The target is a HIT domain-containing protein from a Gammaproteobacteria bacterium.

Target sequence: MEFQLDSRLKDDTFFIGDLPLSKVLLMNIANFPWIILVPRINDVSEIFDLNIEHQQKYFEECNFLLKGMSELYLSNKMNIATLGNIVPQLHTHIIVRFTHDDAWPSPVWSHSENNQYNPEEAKLQIDKIGKLLDHYV

Starting minibinder: MELKEIFDLDDKILLVFDDGTVIVLDRSGKELVRFKATQTPLKEGIYMFKNEETGYALFANPDGGMVQFAPPEEAARLERRLRRSQ

Computed backbone of the complex, before any changes:
Amino acid sequence: MEFQLDSRLKDDTFFIGDLPLSKVLLMNIANFPWIILVPRINDVSEIFDLNIEHQQKYFEECNFLLKGMSELYLSNKMNIATLGNIVPQLHTHIIVRFTHDDAWPSPVWSHSENNQYNPEEAKLQIDKIGKLLDHYV
Amino acid sequence: MELKEIFDLDDKILLVFDDGTVIVLDRSGKELVRFKATQTPLKEGIYMFKNEETGYALFANPDGGMVQFAPPEEAARLERRLRRSQ
């Protein structure tokens, strides 16, 4: 069965690329460098719905992105969150945080005045994060 | 002083001079930051420019198109994290 990305995730993001297990998406909120990781497994809503091998792979991919995004953007902190109250398909937010960002020290969901990317800005972020993905071993 | 290196970043331009002067410009050419610093490579492609007298530092990752200016305590934390090999 072909993997189906939830339409709400698709509508709110740009596709960046694939890791061995997961699809990597750029959230269309320019205020924060913010990506979403989605394992390409249908009918998974919680981390515990993944078998042990997939859980390990998923966390390896999360850690790779956390470190890579932190170095790429020179973050003060990284945030990671798996929520799912609106979109039940399992997905994990990986968000670069700066002490001067629009929401610091609160979670990004506390900030209500977000900007979308223009096409040139989106392309720039997609290209640099896409290059990061090429280093996954 | 002679211009040693130019980094064209996402929304800024970083100029590095041979006497240790570092200047950050916005895209319009407006000077945002100017200071004397010791340049230190932290890992391939990532640099720290630290004023040893004040402890303020500027970090640059040209591959990410990024530069970040940090006061001393923040600079120390960022340096430590970027020096980790894993």

Every structure and effect described here is a computed prediction, unconfirmed by experiment.

## Step 1: position 63

Is predicted binding preserved, improved or reduced after the binder mutation D63->R?

Result: Preserved. Old and new side chains alike only graze target L72 and K128 from a binder loop. Even reversing the charge makes little difference, probably because the position is so peripheral. The starting design remains the parent.

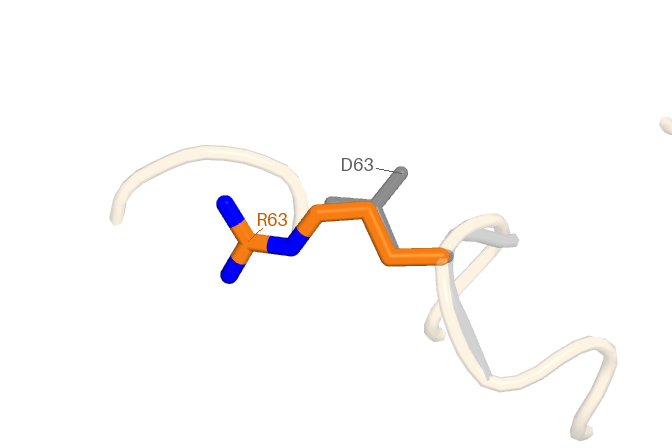
D63->R, with no target residue near enough to draw; close-ups show the old side chain in gray, the new in orange and target residues in blue. The close-ups each come from a single predicted structure, whose polar contacts are dashed; the text goes by what most predictions agree on, which may be fewer bonds.

## Step 2: positions 68 and 85

Do Q68->M and S85->G together help or harm predicted binding?

Result: They harm it greatly, and the binder can no longer be placed reliably. In the parent, strand residue Q68 rests against target F98, and helix residue S85 brushes target K67. Methionine removes a polar amide and glycine may loosen the helix, but their effects cannot be separated. Both are dropped.

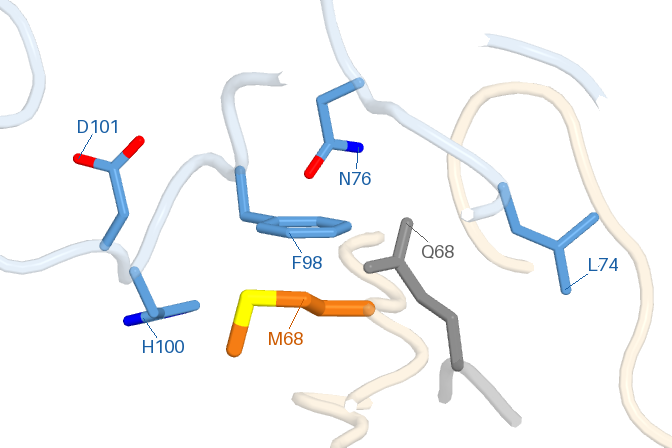
Q68->M with target L74, N76, F98, H100 and D101.

## Step 3: position 64

Does G64->A give tighter, looser or the same binding in the prediction?

Result: About the same. This binder loop position keeps its backbone hydrogen bond to target K128, which needs no particular side chain. The added methyl group meets target L72 without clear benefit, so the parent keeps glycine.

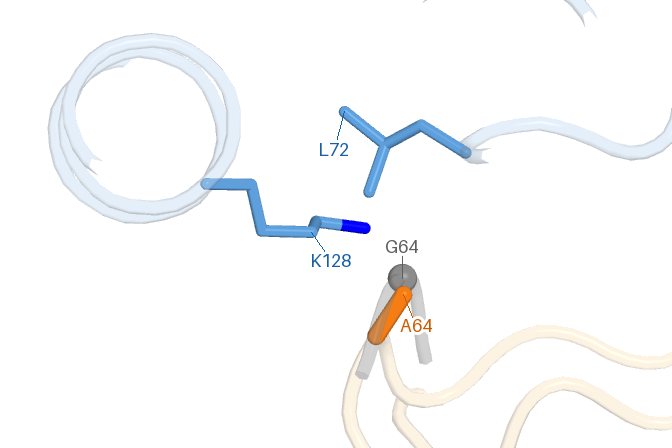
G64->A with target L72 and K128.

## Step 4: positions 61 and 66

Is the variant with N61->F and M66->F predicted to bind more strongly or more weakly?

Result: Far more weakly, with no dependable bound arrangement. On neighboring binder strands, N61 hydrogen-bonds to the backbone of target E71 and touches L74, while M66 lies against target Y73 and L74. Phenylalanine cannot supply that hydrogen bond, and two rings may crowd the site. Neither is kept.

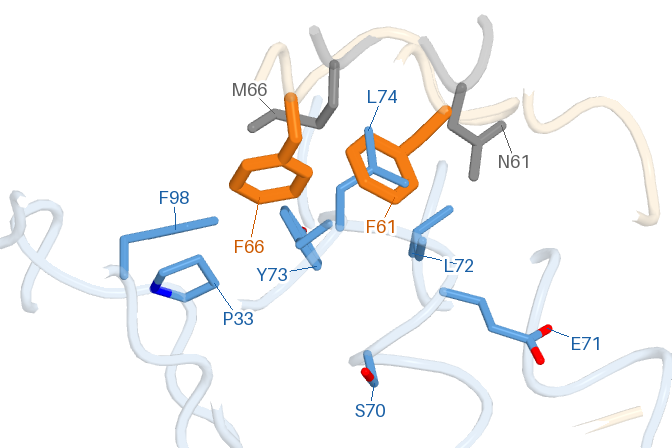
N61->F and M66->F, laid onto the parent's pose, near target E71, L72, Y73 and L74.

## Step 5: position 81

After R81->W, is computed binding preserved, improved or reduced?

Result: Sharply reduced, and the model finds no convincing placement. From the binder's helix, R81 hydrogen-bonds to the backbone of target S75 and N76. A rigid tryptophan probably cannot match arginine's reach and multiple donor groups. Arginine stays.

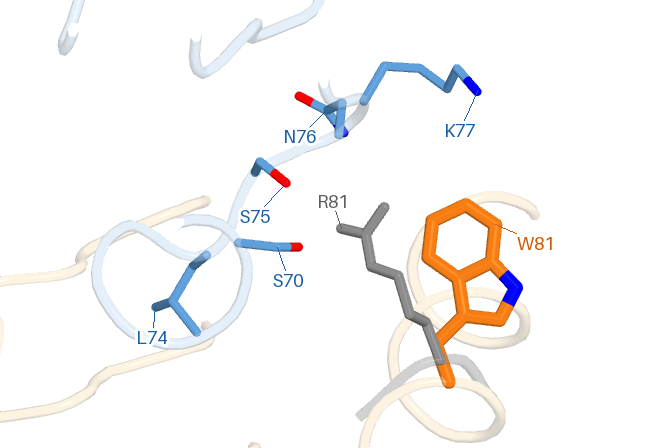
R81->W, laid onto the parent's pose, near target S70, S75 and N76.

## Step 6: position 35

Is F35->L expected to help or harm binding?

Result: It helps. Neither residue at this strand position has a persistent contact with the target, yet binder N61 gains a hydrogen bond to the backbone of target L72. The smaller side chain may let the binder's sheet settle differently, though the contacts do not show how. This variant becomes the parent.

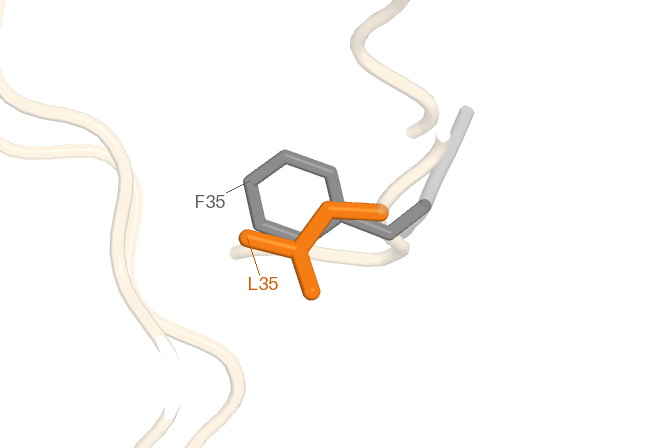
F35->L, with no target residue near enough to draw.

## Step 7: position 10

What is the predicted verdict on D10->N: tighter, looser or the same?

Result: Looser. Binder loop residue D10 sits against target L124 and forms a salt bridge with K128, whereas asparagine only skims them. Binder N61 also loses its bond to target L72. Since the two side chains are similar in size, the negative charge is probably what matters. D10 stays.

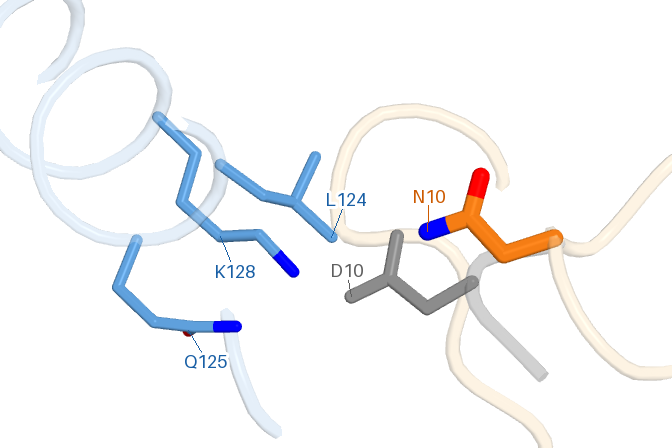
D10->N with target L124, Q125 and K128.

## Step 8: positions 65 and 78

Which word fits modelled binding with G65->N and L78->E: stronger or weaker?

Result: Weaker, by a wide margin, and the complex becomes uncertain. Binder G65, in a strand, has only glancing contact with target K128, as does helix residue L78 with target L74 and S75. Added bulk at 65 or a charge near the target's leucine could be responsible. Both are rejected.

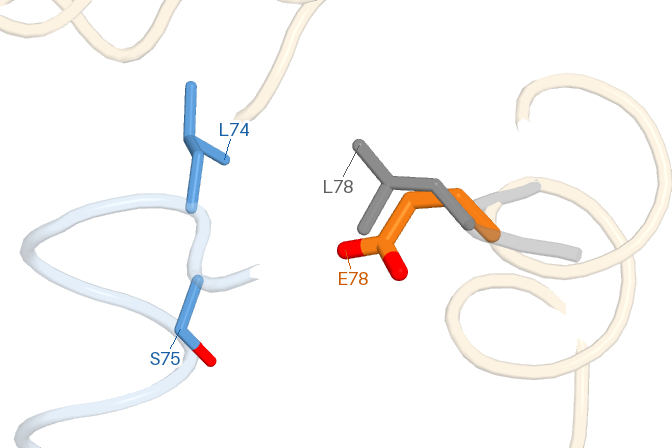
L78->E, laid onto the parent's pose, with target L74 and S75.

## Step 9: positions 68 and 77

Do Q68->I and R77->Q leave predicted binding preserved, improved or reduced?

Result: Reduced. In this parent, binder Q68 touches target L74 and F98 and hydrogen-bonds to H100. Isoleucine keeps only the L74 contact, and binder N61 loses its bond to target L72. Helix position 77 makes no lasting contact either way, so Q68->I is the likelier cause, though untested alone. Neither carries forward.

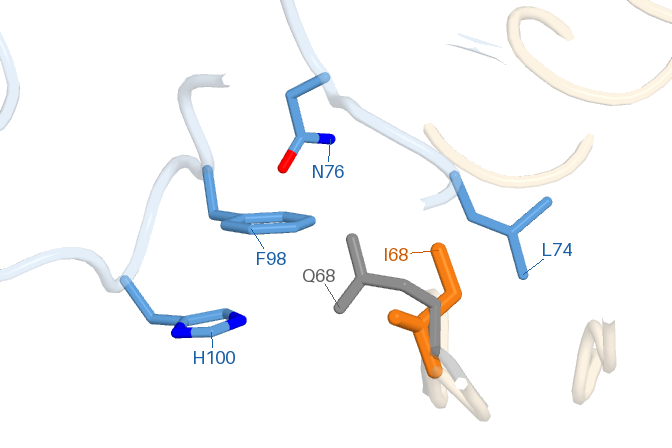
Q68->I with target L74, N76, F98 and H100.

## Step 10: positions 59 and 77

In the model, does pairing F59->D with R77->Q help or harm binding?

Result: It harms it severely, leaving no trustworthy docked structure. Binder F59 only grazes target L74, and R77 has no regular target partner. Aspartate replaces an aromatic strand residue with a charge, which may disturb the binder's own packing, but the pair does not isolate it. The parent is unchanged.

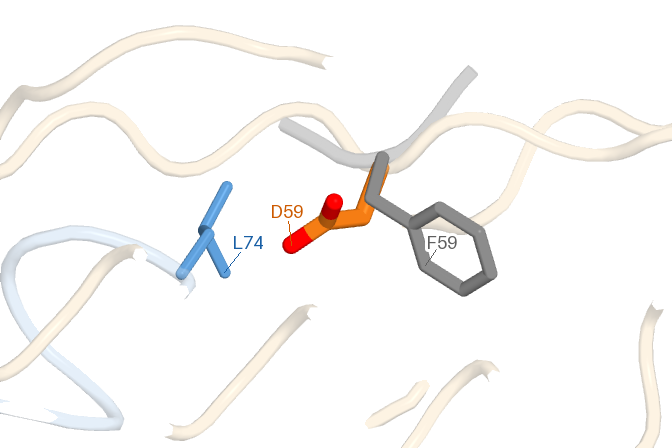
F59->D, laid onto the parent's pose, with target L74.

## Step 11: positions 60 and 70

With A60->L and A70->Q, is binding predicted to be tighter, looser or the same?

Result: Tighter. Binder position 60 brushes target L74 before and after, while Q70 comes just within reach of target N76, which alanine did not. Leucine might fill out the binder's packing and glutamine suits a polar neighbor, but such faint contacts do not settle the credit. Both strand mutations join the parent.

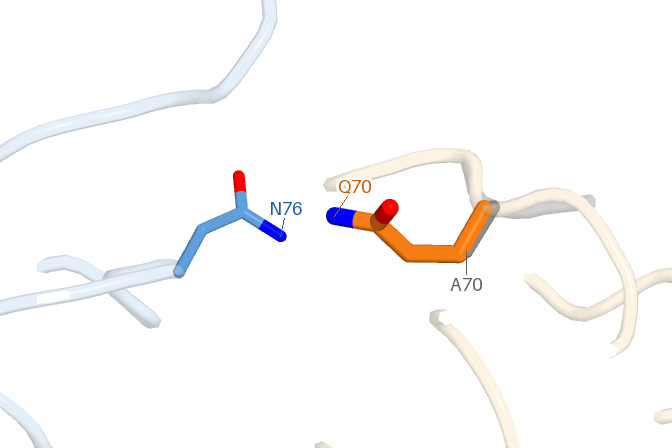
A70->Q with target N76.

## Step 12: position 81

Does R81->H make computed binding stronger or weaker?

Result: Weaker. The binder's arginine hydrogen-bonds to the backbone of target N76, while histidine bonds to target S70 instead. The shorter side chain apparently cannot reach the same backbone, and its new bond does not compensate. R81 is retained.

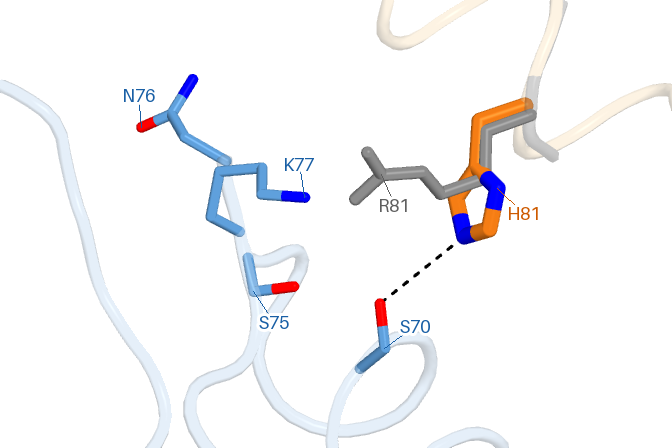
R81->H with target S70, S75, N76 and K77.

## Step 13: positions 68 and 81

Is modelled binding preserved, improved or reduced when Q68->L accompanies R81->H?

Result: Greatly reduced, with no reliable placement on the target. The pair removes the side chains that bond to target H100 and the N76 backbone. R81->H alone costs less, so leucine at 68 appears to add damage, plausibly because it cannot hydrogen-bond. Both are discarded.

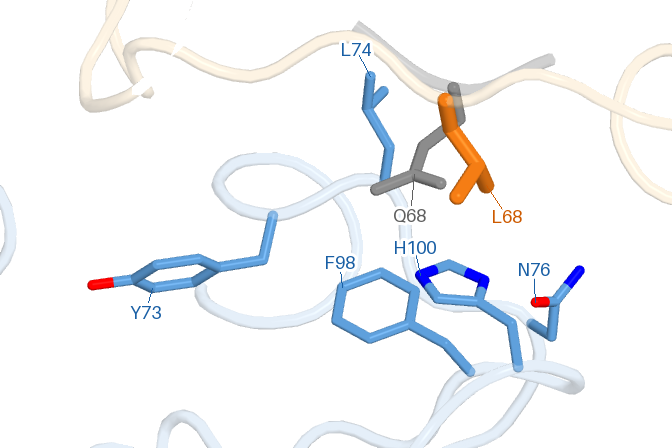
Q68->L with target Y73, L74, F98 and H100.

## Step 14: position 66

Should we expect M66->Q to help or harm binding?

Result: It is predicted to help. Glutamine lies against target Y73 just as methionine does, and binder D10 gains a hydrogen bond to target Q125. A similarly long, more polar side chain may suit this strand position, although the local contacts do not explain the gain. Q66 enters the parent.

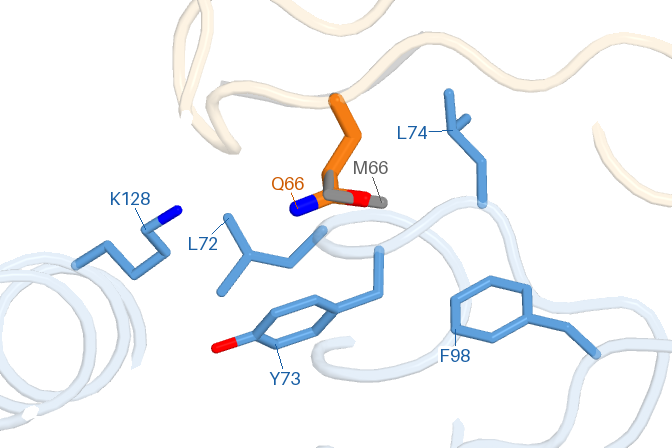
M66->Q with target L72, Y73, L74, F98 and K128.

## Step 15: positions 59 and 68

How does the prediction judge F59->Y with Q68->M: tighter, looser or the same?

Result: Much looser. Binder position 59 still only skims target L74. M68 lies against target L74, F98 and H100 but lacks glutamine's hydrogen bonds to H100 and the Y73 backbone. Bonds from binder N61 to target L72 and binder R81 to target S70 also vanish. This suggests that nonpolar contact cannot replace the amide, though F59->Y may contribute. Neither is adopted.

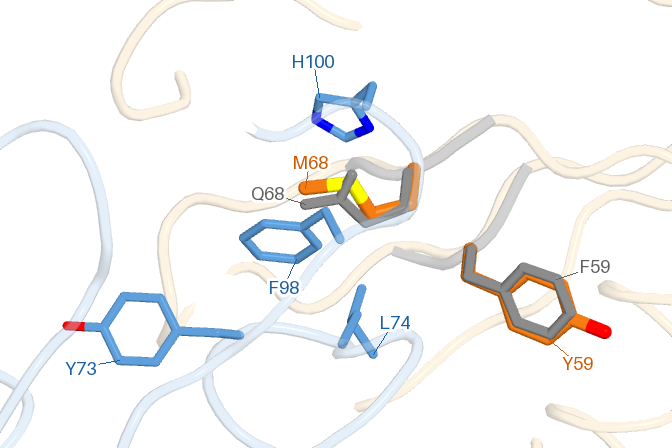
F59->Y and Q68->M with target Y73, L74, F98 and H100.

## Step 16: position 78

Is the L78->M variant's predicted binding stronger or weaker?

Result: Neither; about equal. Methionine keeps the light contact with target L74 and S75 and extends it to N76. Binder Q66 picks up target L74, while binder R81 loses bonds to the target S70 and S75 side chains but keeps those to the backbone. The changes may offset each other, and L78 stays.

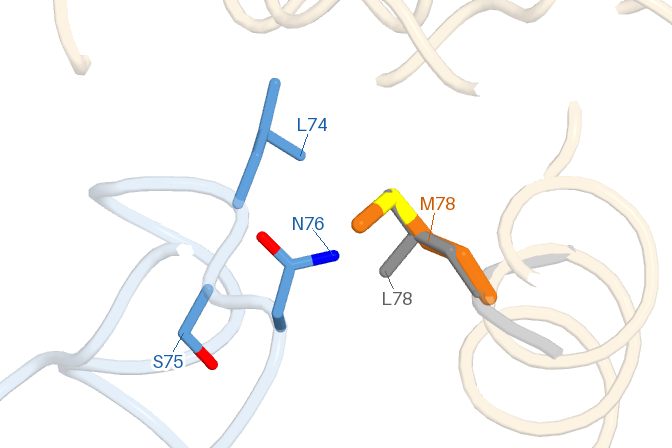
L78->M with target L74, S75 and N76.

## Step 17: position 66

Following Q66->V, is expected binding preserved, improved or reduced?

Result: Reduced. Valine touches target L74 as well as Y73. Farther off, the backbone of binder Q86 gains a hydrogen bond to target K67, while binder S85 loses one to target E71. The short, branched side chain may shift how the binder sits, and extra hydrophobic contact does not rescue it. Q66 is kept.

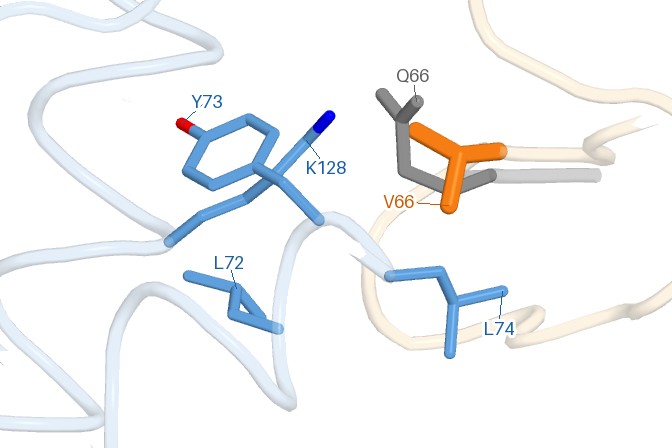
Q66->V with target L72, Y73, L74 and K128.

## Step 18: positions 81 and 85

Does combining R81->T and S85->N help or harm computed binding?

Result: It harms it. Binder R81 bonds to target S70, S75 and the backbone of S75 and N76, while threonine holds no contact, presumably being too short. N85 trades serine's hydrogen bond to target E71 for contact with K67. Binder L82 also replaces binder I46 against target L74. Either mutation could contribute, and both are dropped.

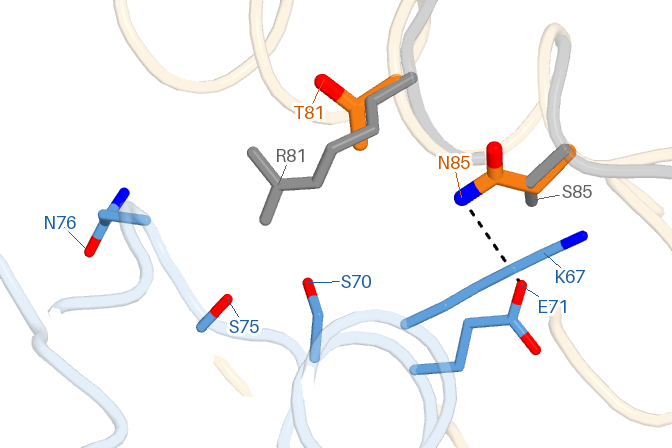
R81->T and S85->N with target K67, S70, E71, S75 and N76.

## Step 19: position 61

Is binding forecast to be tighter, looser or the same with N61->M?

Result: Far looser. Binder N61 hydrogen-bonds to the backbone of target E71 and L72 and touches L74. Methionine nestles against L72 and L74 but makes neither bond. This single mutation suggests that the exposed target backbone needs a polar partner, so N61 stays.

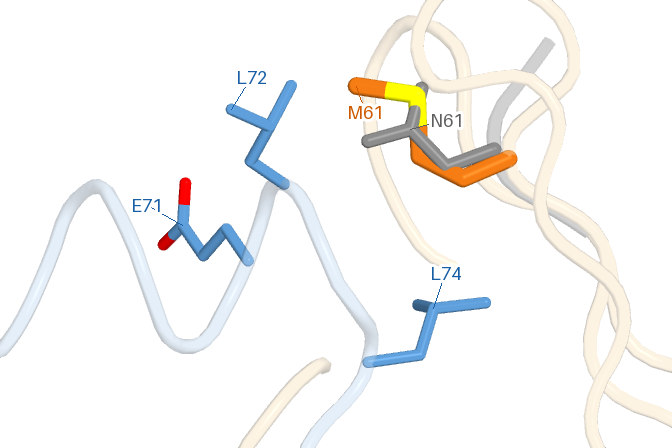
N61->M with target E71, L72 and L74.

## What the predictions favor

The best design comes from step 14 and carries F35->L, A60->L, M66->Q and A70->Q. Its predicted binding is far better than the starting design's, and its interface is modelled with confidence.

Final minibinder: MELKEIFDLDDKILLVFDDGTVIVLDRSGKELVRLKATQTPLKEGIYMFKNEETGYALFLNPDGGQVQFQPPEEAARLERRLRRSQ

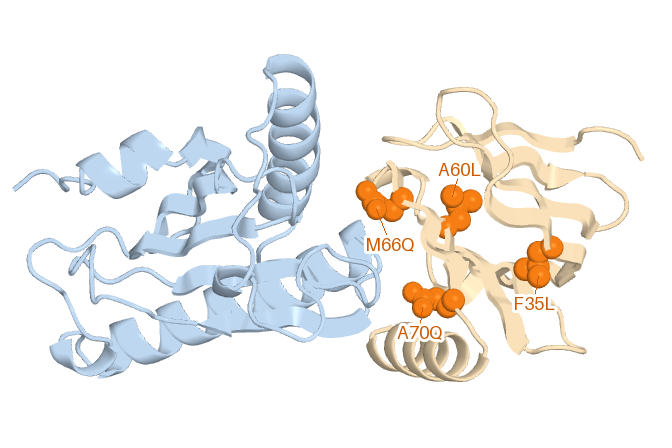
The final complex, with the target in pale blue, the binder in pale orange and side chains that differ from the start as orange spheres.

The predictions favor polar side chains that reach the target's backbone from E71 to N76. Binder position 61 calls for asparagine, bonding to E71 and L72. Position 81 calls for a long arginine, bonding to S75 and N76. Position 68 appears to need glutamine, which bonds to Y73 and H100 while resting against L74 and F98, although it is never changed alone. Binder position 10 prefers a negative charge opposite target K128.

Around these anchors, binder Q66 does better beside target Y73 than methionine or valine. Binder K43 and S85 engage target E71, binder Q70 and E74 bond to target N76, and binder I46 covers target L74, though none of these is tested individually. Leucine at 35 helps without a steady contact of its own, while positions 63, 64 and 78 tolerate arginine, alanine and methionine, respectively.

The main thing to avoid is trading hydrogen bonds for hydrophobic contact: every variant with a nonpolar residue at 61 or 68 is predicted to bind less well. The predictions also disfavor neutralizing D10 or replacing R81 with shorter or aromatic side chains and, less certainly, placing acidic residues at 59 or 78, near target L74.